# Editing a minibinder against an anti-anti-sigma factor

The target is an anti-anti-sigma factor from Saccharopolyspora: MPFAEFGRTEVPAPRTERSAEDLAPKAEKLSLRTTRPAPGVIVIEAAGILDMNSATQFAEAVRAHLTAATRTAVLDLSGLSFLSTDGVVVLMEAGHRALMRQANLVLVSQNRIVDRLLGILDITDRFTYASTADAAISAADATPALGEPVSRL

Starting binder: PTRAERGAYRFLRLLVAVFKRWVEEVEAAPDAKAKVEETLRGLRLFEKSFKRVLKHQGFSEEEVRGFLREFRRRMRPYVERLIRIRNA

The two are predicted to dock like this:
């Protein structure tokens, strides 16, 4: 079975036997900033590299800030210089968490790297988009609660 | 194993870890039963995405089938946890 050839997943034995963190300590490659511009609205701005090394950092930020009080979560990806398939998986994870909280998730991408990878994976239509974070915030403030009754006559 | 094969296995591990977390979140949700079908739909999206990555990497149809069998094997315990919630 060709698949059996993939049973080895251990890190190769590099120059040291220390943890991966000790082996490659480096400056932060992903920068995250969270703001709360309106009641029930959070914005998480991501800049730099979202890949296998930073995916956990991103996922933890989403988990910490996307709470039961959140109505709309805006993920601003405009500042990303790189996005891997690992990064896309944590974006899908953010979508699932928004589902669990009955919150809207909005992506701000304005970024060919993001758009191209979402297209390759055929998941572009799984997300809601805004052109800027300000547009997403404005749309969230302007939209009445969906449960609000609308009198026709 | 090739670089592409190592990448595919690593991506599979990530998908499993994420789905495990999704199942745990559903189990903790106050309306868990109502969340099961959408979470299973997400798993089908994971499988579709994994298949697309494998094809993009140039794997043969036989190799893709092998990876998808391993995907399903690893996901089975978590799918079973969701099914128990649905049937409860």
């Amino acid at each position: 079975m060709p698949f059996a050839e993939f049973g080895r997943t251990e890190v190769p034995a590099p120059r040291t036997e220390r943890s991966a963190e000790d082996l490659a300590p480096k400056a932060e490659k992903l920068s995250l900033r969270t703001t709360r511009p309106a009641p029930g609205v959070i914005v998480i701005e991501a800049a730099g590299i979202l890949d296998m090394n930073s995916a956990t950092q991103f996922a933890e930020a989403v988990r910490a800030h996307l709470t039961a009080a959140t109505r709309t979560a805006v993920l601003d990806l405009s500042g990303l210089s790189f996005l891997s398939t690992d990064g896309v998986v944590v974006l899908m994870e953010a979508g699932h968490r928004a589902l669990m909280r009955q919150a809207n998730l909005v992506l701000v991408s304005q970024n060919r790297i993001v758009d191209r990878l979402l297209g390759i994976l055929d998941i572009t239509d799984r997300f809601t988009y805004a052109s800027t974070a300000d547009a997403a915030i404005s749309a969230a403030d302007a939209t009445p609660a969906l449960g609000e009754p609308v009198s026709r006559l | 194993p090739t670089r592409a094969e190592r990448g595919a296995y690593r991506f599979l591990r990530l998908l499993v870890a994420v789905f495990k977390r999704w199942v745990e979140e559903v189990e903790a949700a106050p309306d868990a039963k109502a969340k099961v079908e959408e979470t299973l739909r997400g798993l089908r999206l994971f499988e579709k995405s994994f298949k697309r990555v494998l094809k993009h990497q140039g794997f043969s149809e036989e190799e893709v089938r092998g990876f998808l069998r391993e995907f399903r094997r690893r996901m089975r315990p978590y799918v079973e946890r969701l099914i128990r919630i649905r049937n409860a």

All structures and binding effects described here come from prediction rather than measurement.

## The helices facing target Val89, Glu93 and His96

Problem: Are the binder edits Leu15Gly and Glu63His tolerated together without loss of affinity?

Solution: No, predicted affinity falls. In helix 1, Leu15 rests against target Val89, a contact glycine cannot keep. Position 63, in helix 3, has no stable contact either way. Lost packing or a more flexible helix may be responsible, though the edits are not tested separately. The starting binder remains the template, the best design so far, on which each variant is built.

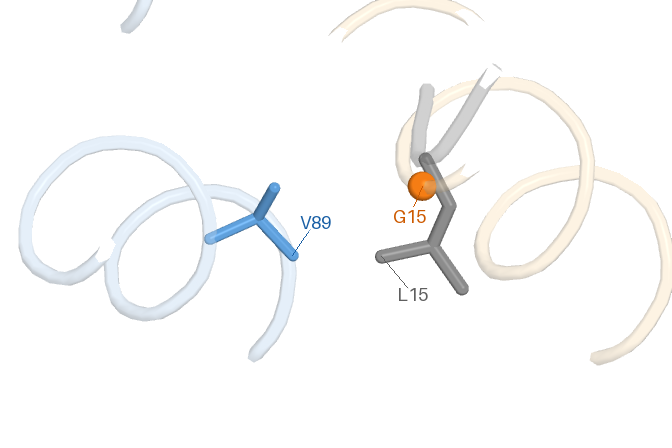
Leu15Gly beside target Val89, with the old side chain gray, the new one orange and target residues blue. Here and below, any dashes link polar atoms that lie close in one sampled model; the discussion ignores those that don't recur across predictions.

Problem: Does the Val18Asn variant improve binding to the target?

Solution: No; predicted binding is about the same. Val18 in helix 1 touches target Val89 and Glu93, while asparagine keeps only Val89. As the binder shifts, its Leu15 leaves target Val89 and its His56 meets target Ile120, perhaps balancing the losses. The edit is not kept.

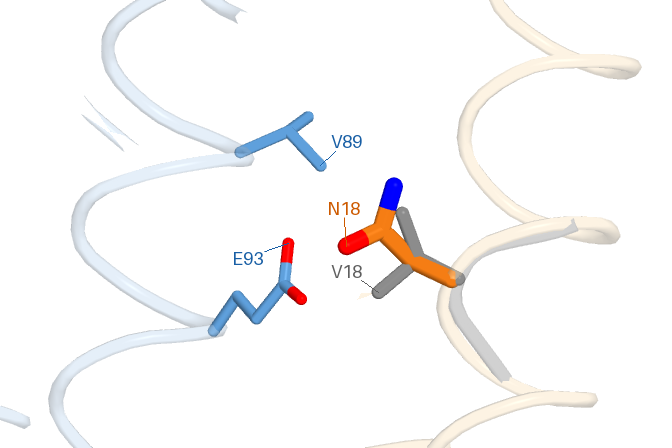
Val18Asn near target Val89 and Glu93, with the old binder overlaid on the new pose.

Problem: Would you expect Thr39Val with His56Tyr to destabilise the complex?

Solution: Yes, the complex is predicted to be less stable. Both edits lie in helix 2. Thr39 packs against and hydrogen-bonds to target His96, which valine only grazes. Tyr56 gains packing with target Val11 and Ile120, but the binder moves and its Glu25 loses a salt bridge to target Arg97. The lost polar contacts may outweigh that gain. The template stays.

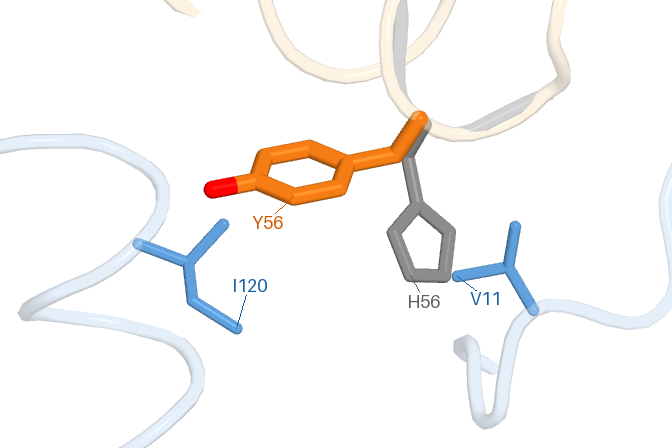
His56Tyr near target Val11 and Ile120, with the old binder overlaid on the new pose.

Problem: Is Arg21Met tolerated without loss of affinity?

Solution: No, predicted affinity drops sharply. Arg21 in helix 1 forms a salt bridge with target Glu93. With uncharged methionine, the binder cannot be placed reliably, suggesting that the charge pair helps anchor it. The template keeps arginine.

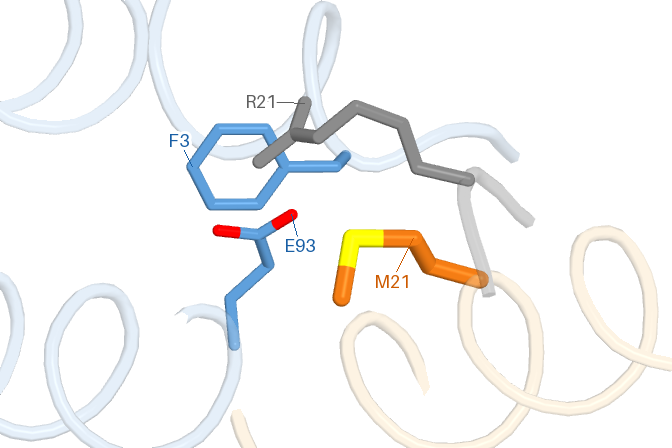
Arg21Met with target Phe3 and Glu93.

Problem: Does combining Arg6Met and Val18Ile improve binding?

Solution: No, the prediction is a regression. Within helix 1, position 6 makes no lasting contact before or after, and Ile18 touches target Val89 and Glu93 just as valine does. The pose changes, but the contacts do not explain the decline. Neither edit is kept.

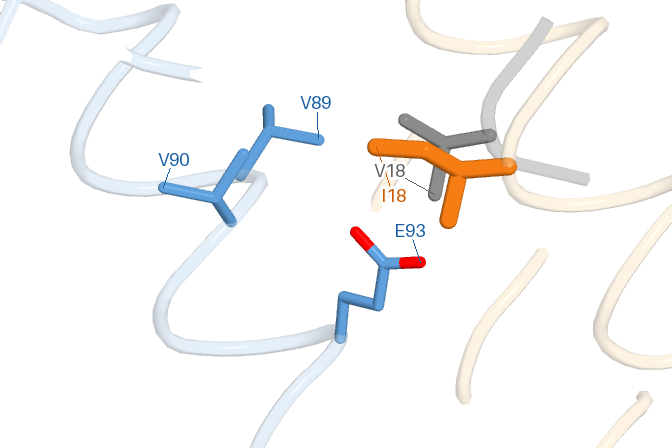
Val18Ile with target Val89, Val90 and Glu93.

Problem: Would you expect Trp22Leu with Glu63Ile to destabilise the complex?

Solution: Yes, modelled stability falls. The broad ring of Trp22 in helix 1 spans target Met92, Glu93 and His96, whereas leucine reaches only His96. Binder position 63 still has no stable contact, so the smaller side chain at 22 is the likelier cause. Binder His56 meets target Ile120 in the shifted pose, evidently without compensating. The template is unchanged.

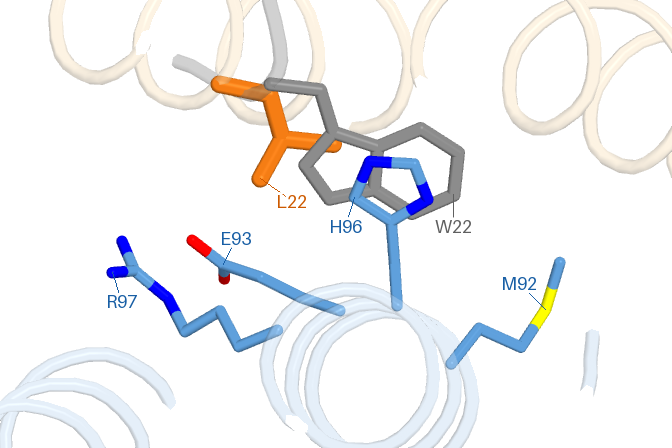
Trp22Leu with target Met92, Glu93, His96 and Arg97.

Problem: Are Val18Glu and Glu25Lys tolerated together without loss of affinity?

Solution: No, a large loss is predicted. In the template's helix 1, Val18 touches target Val89 and Glu93, and Glu25 pairs with target Arg97. The variant has no dependable pose. Each edit could bring like charges together, Glu18 near target Glu93 and Lys25 near target Arg97, so neither can be blamed alone. Both are dropped.

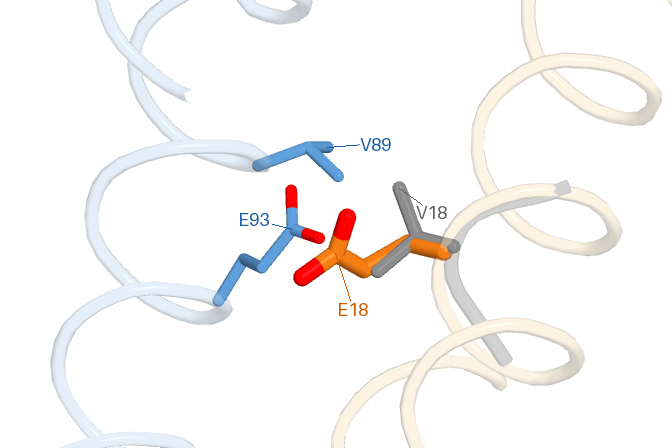
Val18Glu near target Val89 and Glu93, with the variant overlaid on the template's pose.

Problem: Does the Thr39Ile variant represent an improvement in binding?

Solution: No, computed binding weakens. Isoleucine still lies against target His96 but lacks the hydroxyl for a hydrogen bond. The binder also shifts, taking its Leu15 off target Val89. Together with the earlier valine variant, this suggests that packing alone cannot replace the bond. Thr39 stays.

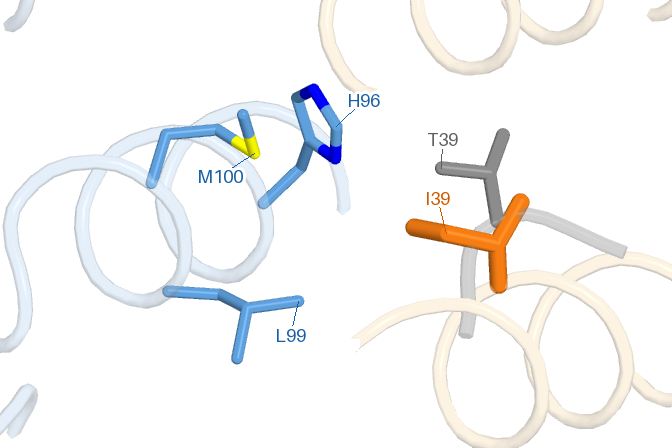
Thr39Ile with target His96, Leu99 and Met100.

Problem: Would you expect Arg21Asp to destabilise the complex?

Solution: Yes, destabilisation is predicted. The salt bridge to target Glu93 gives way to two neighbouring negative charges. Both replacements of binder Arg21 thus point to a preference for positive charge, although the contacts do not explain why methionine fares worse than aspartate. Arginine is retained.

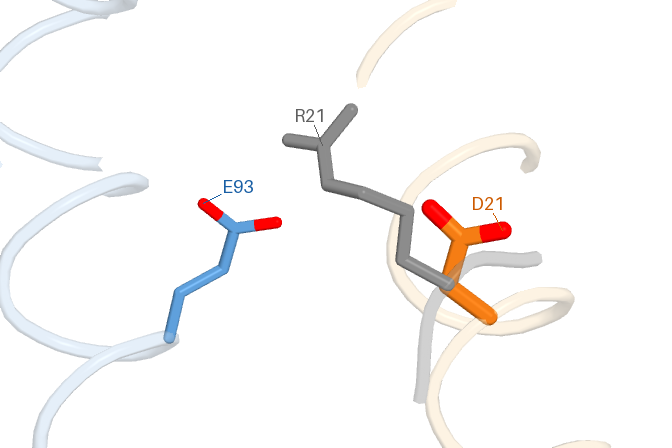
Arg21Asp beside target Glu93.

## The edges near target Phe6 and Leu99

Problem: Is Tyr9Ile tolerated without loss of affinity?

Solution: Yes, predicted affinity is essentially unchanged. Neither side chain at this helix 1 position holds a steady contact, which probably accounts for the tolerance. A shift brings binder Arg21 near the similarly charged target Arg97, with no evident net cost. The template keeps tyrosine.

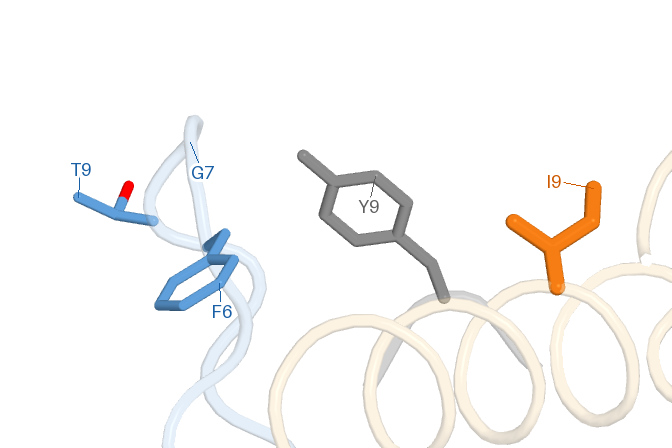
Tyr9Ile with target Phe6, Gly7 and Thr9.

Problem: Does the Glu38Gly variant improve binding to the target?

Solution: Yes, a large improvement is predicted. Glu38 in helix 2 lies against target Leu99, which glycine hardly reaches. The binder resettles with its Lys35 against Leu99, while its Leu15 leaves target Val89 and its Glu25 loses the bridge to target Arg97. Removing a carboxylate from beside a hydrophobic side chain may permit a better fit. This variant becomes the template.

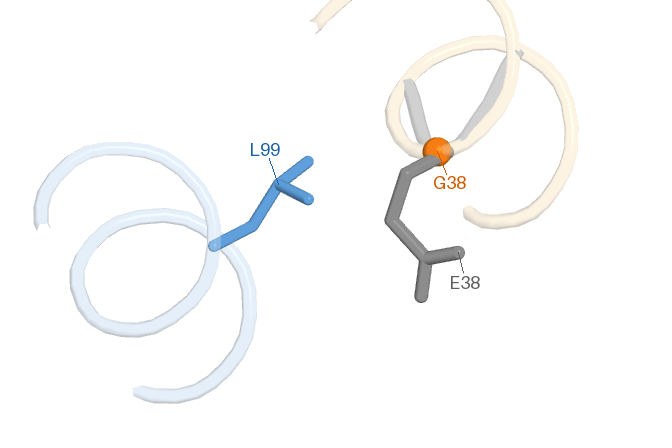
Glu38Gly beside target Leu99, with the old binder overlaid on the new pose.

## Helix 2 along target Ile120 to Arg126

Problem: Would you expect His56Tyr with Gln57Trp to destabilise the complex?

Solution: Yes, severely, according to the prediction. In the current template, His56 touches target Ile120, while Gln57 packs against target Phe6 and makes backbone-mediated hydrogen bonds with target Arg8. Tyr56 has no stable partner, and Trp57 meets target Pro14 instead. Binder Thr39 also loses its packing against target His96. The larger rings may fit poorly here, but their separate effects are unknown. Neither is kept.

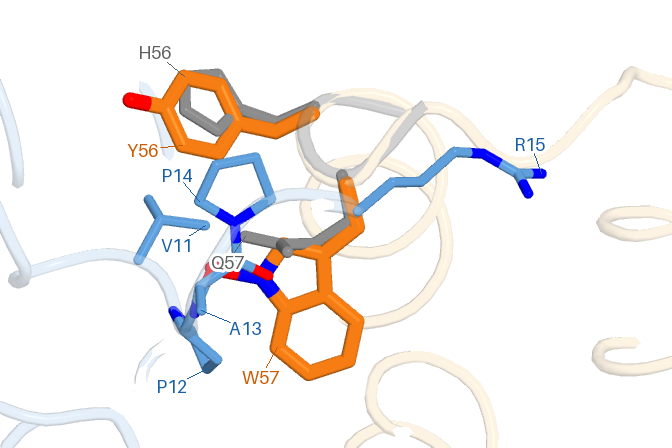
His56Tyr and Gln57Trp near target Val11 through Arg15, with the old binder overlaid on the new pose.

Problem: Is Arg52Lys tolerated without loss of affinity?

Solution: Yes, modelled affinity stays about level. Lysine preserves the packing against target Leu121 and Asp122, but loses arginine's salt bridge to Asp122 and its hydrogen bond to the target's Ile120 backbone. Those polar contacts seem to add little, perhaps because water competes for them. The template retains Arg52.

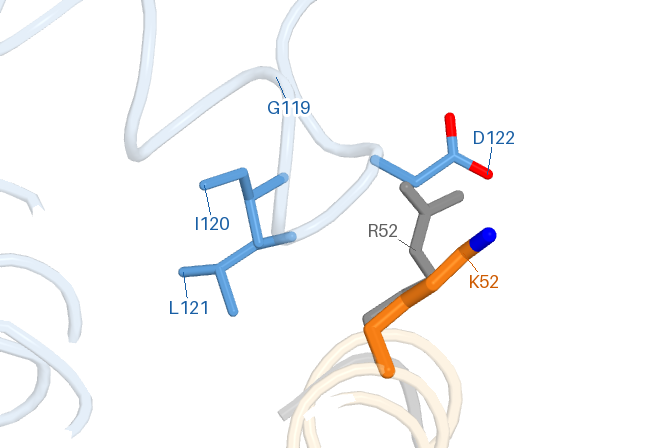
Arg52Lys with target Gly119, Ile120, Leu121 and Asp122.

Problem: Does combining Leu45Trp and Lys48Asn improve binding?

Solution: Yes, predicted binding improves. Leu45 touches target Met92, Ile123 and Arg126; tryptophan exchanges Met92 for Asp125, and its flat ring may cover this partly polar patch better. At binder position 48, packing and a salt bridge with target Asp122 give way to a hydrogen bond to that residue's backbone. This variant alone cannot divide the credit. Both edits enter the template.

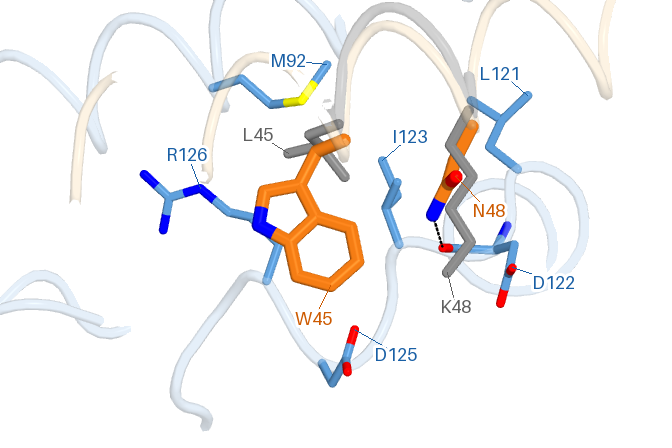
Leu45Trp and Lys48Asn with target Met92, Asp122, Ile123, Asp125 and Arg126.

## The faces around target Val89 and Asp122

Problem: Would you expect Val18Arg to destabilise the complex?

Solution: Yes, the modelled complex is much less stable. In this template, Val18 touches target Glu93. Arginine reaches target Val89 and forms a salt bridge with Glu93, but also approaches the positive target Arg63. The binder shifts: its Arg21, Trp22 and Val26 lose contacts with target Glu93, Met92 and Met100, respectively. Binder Glu25 regains target Arg97, and binder Trp45 and Ser49 meet Met92, yet these gains appear worth less than the contacts displaced. Val18 stays.

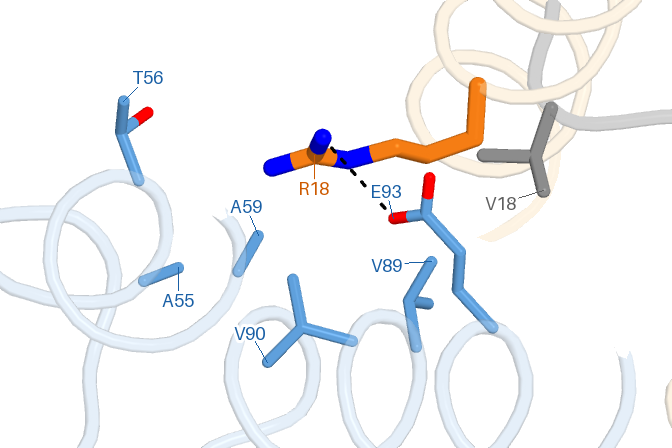
Val18Arg with target residues including Val89, Val90 and Glu93.

Problem: Is Phe11Ser tolerated without loss of affinity?

Solution: No, computed affinity falls steeply. Phe11 in helix 1 covers target Thr85 and Val89, and the small, polar serine holds neither. In the altered pose, binder Val53 reaches Thr85, but binder Arg10 and Leu14 lose target Asp86, and binder Thr39 loses its hydrogen bond to target His96. The ring seems to help seat the wider interface, and the template keeps it.

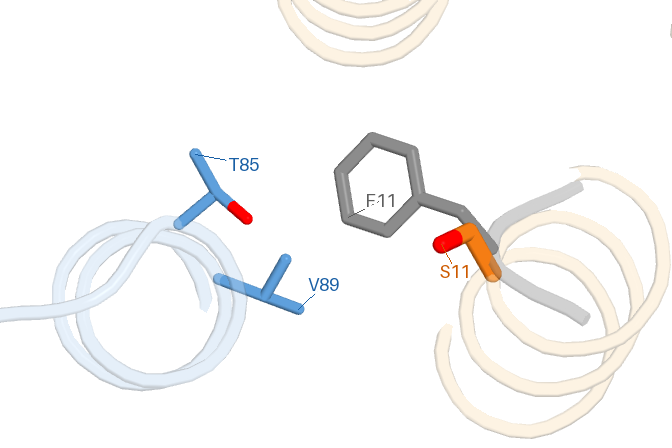
Phe11Ser with target Thr85 and Val89.

Problem: Does the Asn48Lys variant represent an improvement in binding?

Solution: Yes, an improvement is predicted. Restoring lysine trades the hydrogen bond to the backbone of target Asp122 for packing and a salt bridge, plausibly a better match for an acidic residue. Binder Leu15 also regains target Val89. This variant becomes the template. Since lysine outperforms asparagine with Trp45 present, the earlier paired gain can be attributed to Leu45Trp.

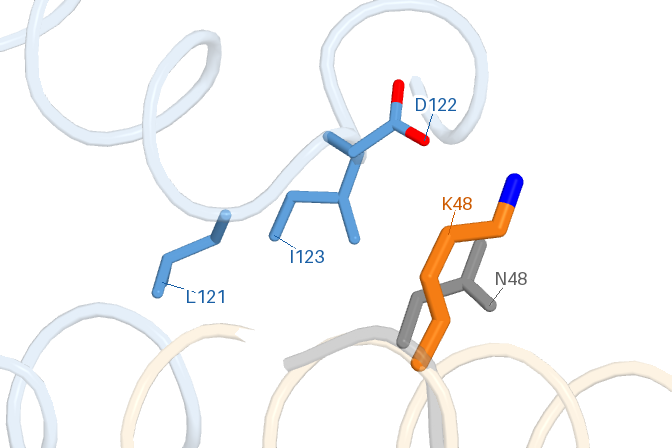
Asn48Lys with target Leu121, Asp122 and Ile123.

Problem: Would you expect Phe11Lys to destabilise the complex?

Solution: Yes, a large loss of stability is predicted. The ring that covers target Thr85 and Val89 is gone, and no reliable pose emerges. Lysine is longer than serine, but neither offers a broad nonpolar face, which this patch probably requires. Phe11 stays.

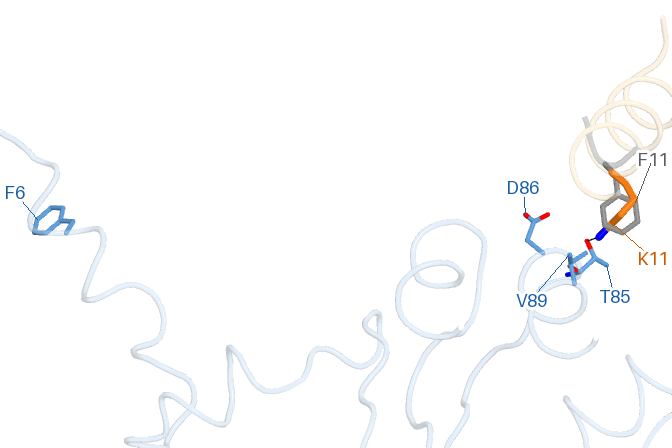
Phe11Lys with target Phe6, Thr85, Asp86 and Val89.

## The whole interface

The best design carries Glu38Gly and Leu45Trp. Its interface is modelled with confidence, and it is predicted to bind far better than the starting binder.

Final sequence: PTRAERGAYRFLRLLVAVFKRWVEEVEAAPDAKAKVEGTLRGLRWFEKSFKRVLKHQGFSEEEVRGFLREFRRRMRPYVERLIRIRNA

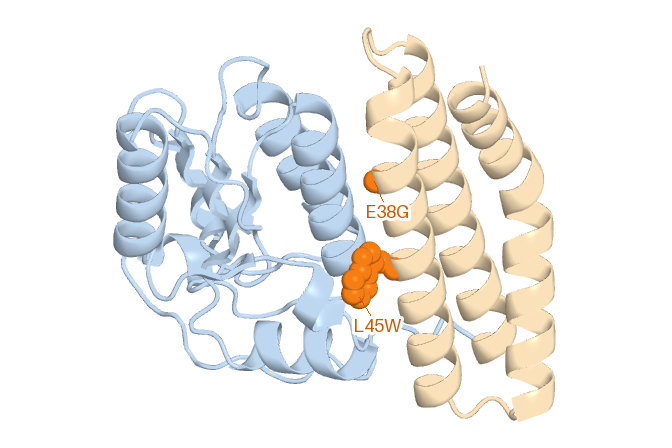
The final complex, with the target pale blue, the binder pale orange and the Glu38Gly and Leu45Trp sites as orange spheres.

On binder helix 1, the predictions favor an aromatic side chain at 11 over target Thr85 and Val89, with Leu14 and Leu15 alongside. They also favor arginine at 21 for target Glu93 and, on the evidence of a paired edit, tryptophan at 22 across target Met92, Glu93 and His96. Position 18 does best compact and uncharged, as valine or asparagine.

On binder helix 2, they favor glycine over glutamate at 38 beside target Leu99, and a hydrogen-bonding threonine at 39 for target His96. Tryptophan at 45 suits target Ile123, Asp125 and Arg126, and lysine at 48 suits target Asp122. Position 52 accepts arginine or lysine.

The binder changes they disfavor are polar replacements at 11, charge at 18, loss of the positive charge at 21 or the hydroxyl at 39, and larger rings at 56 and 57 together.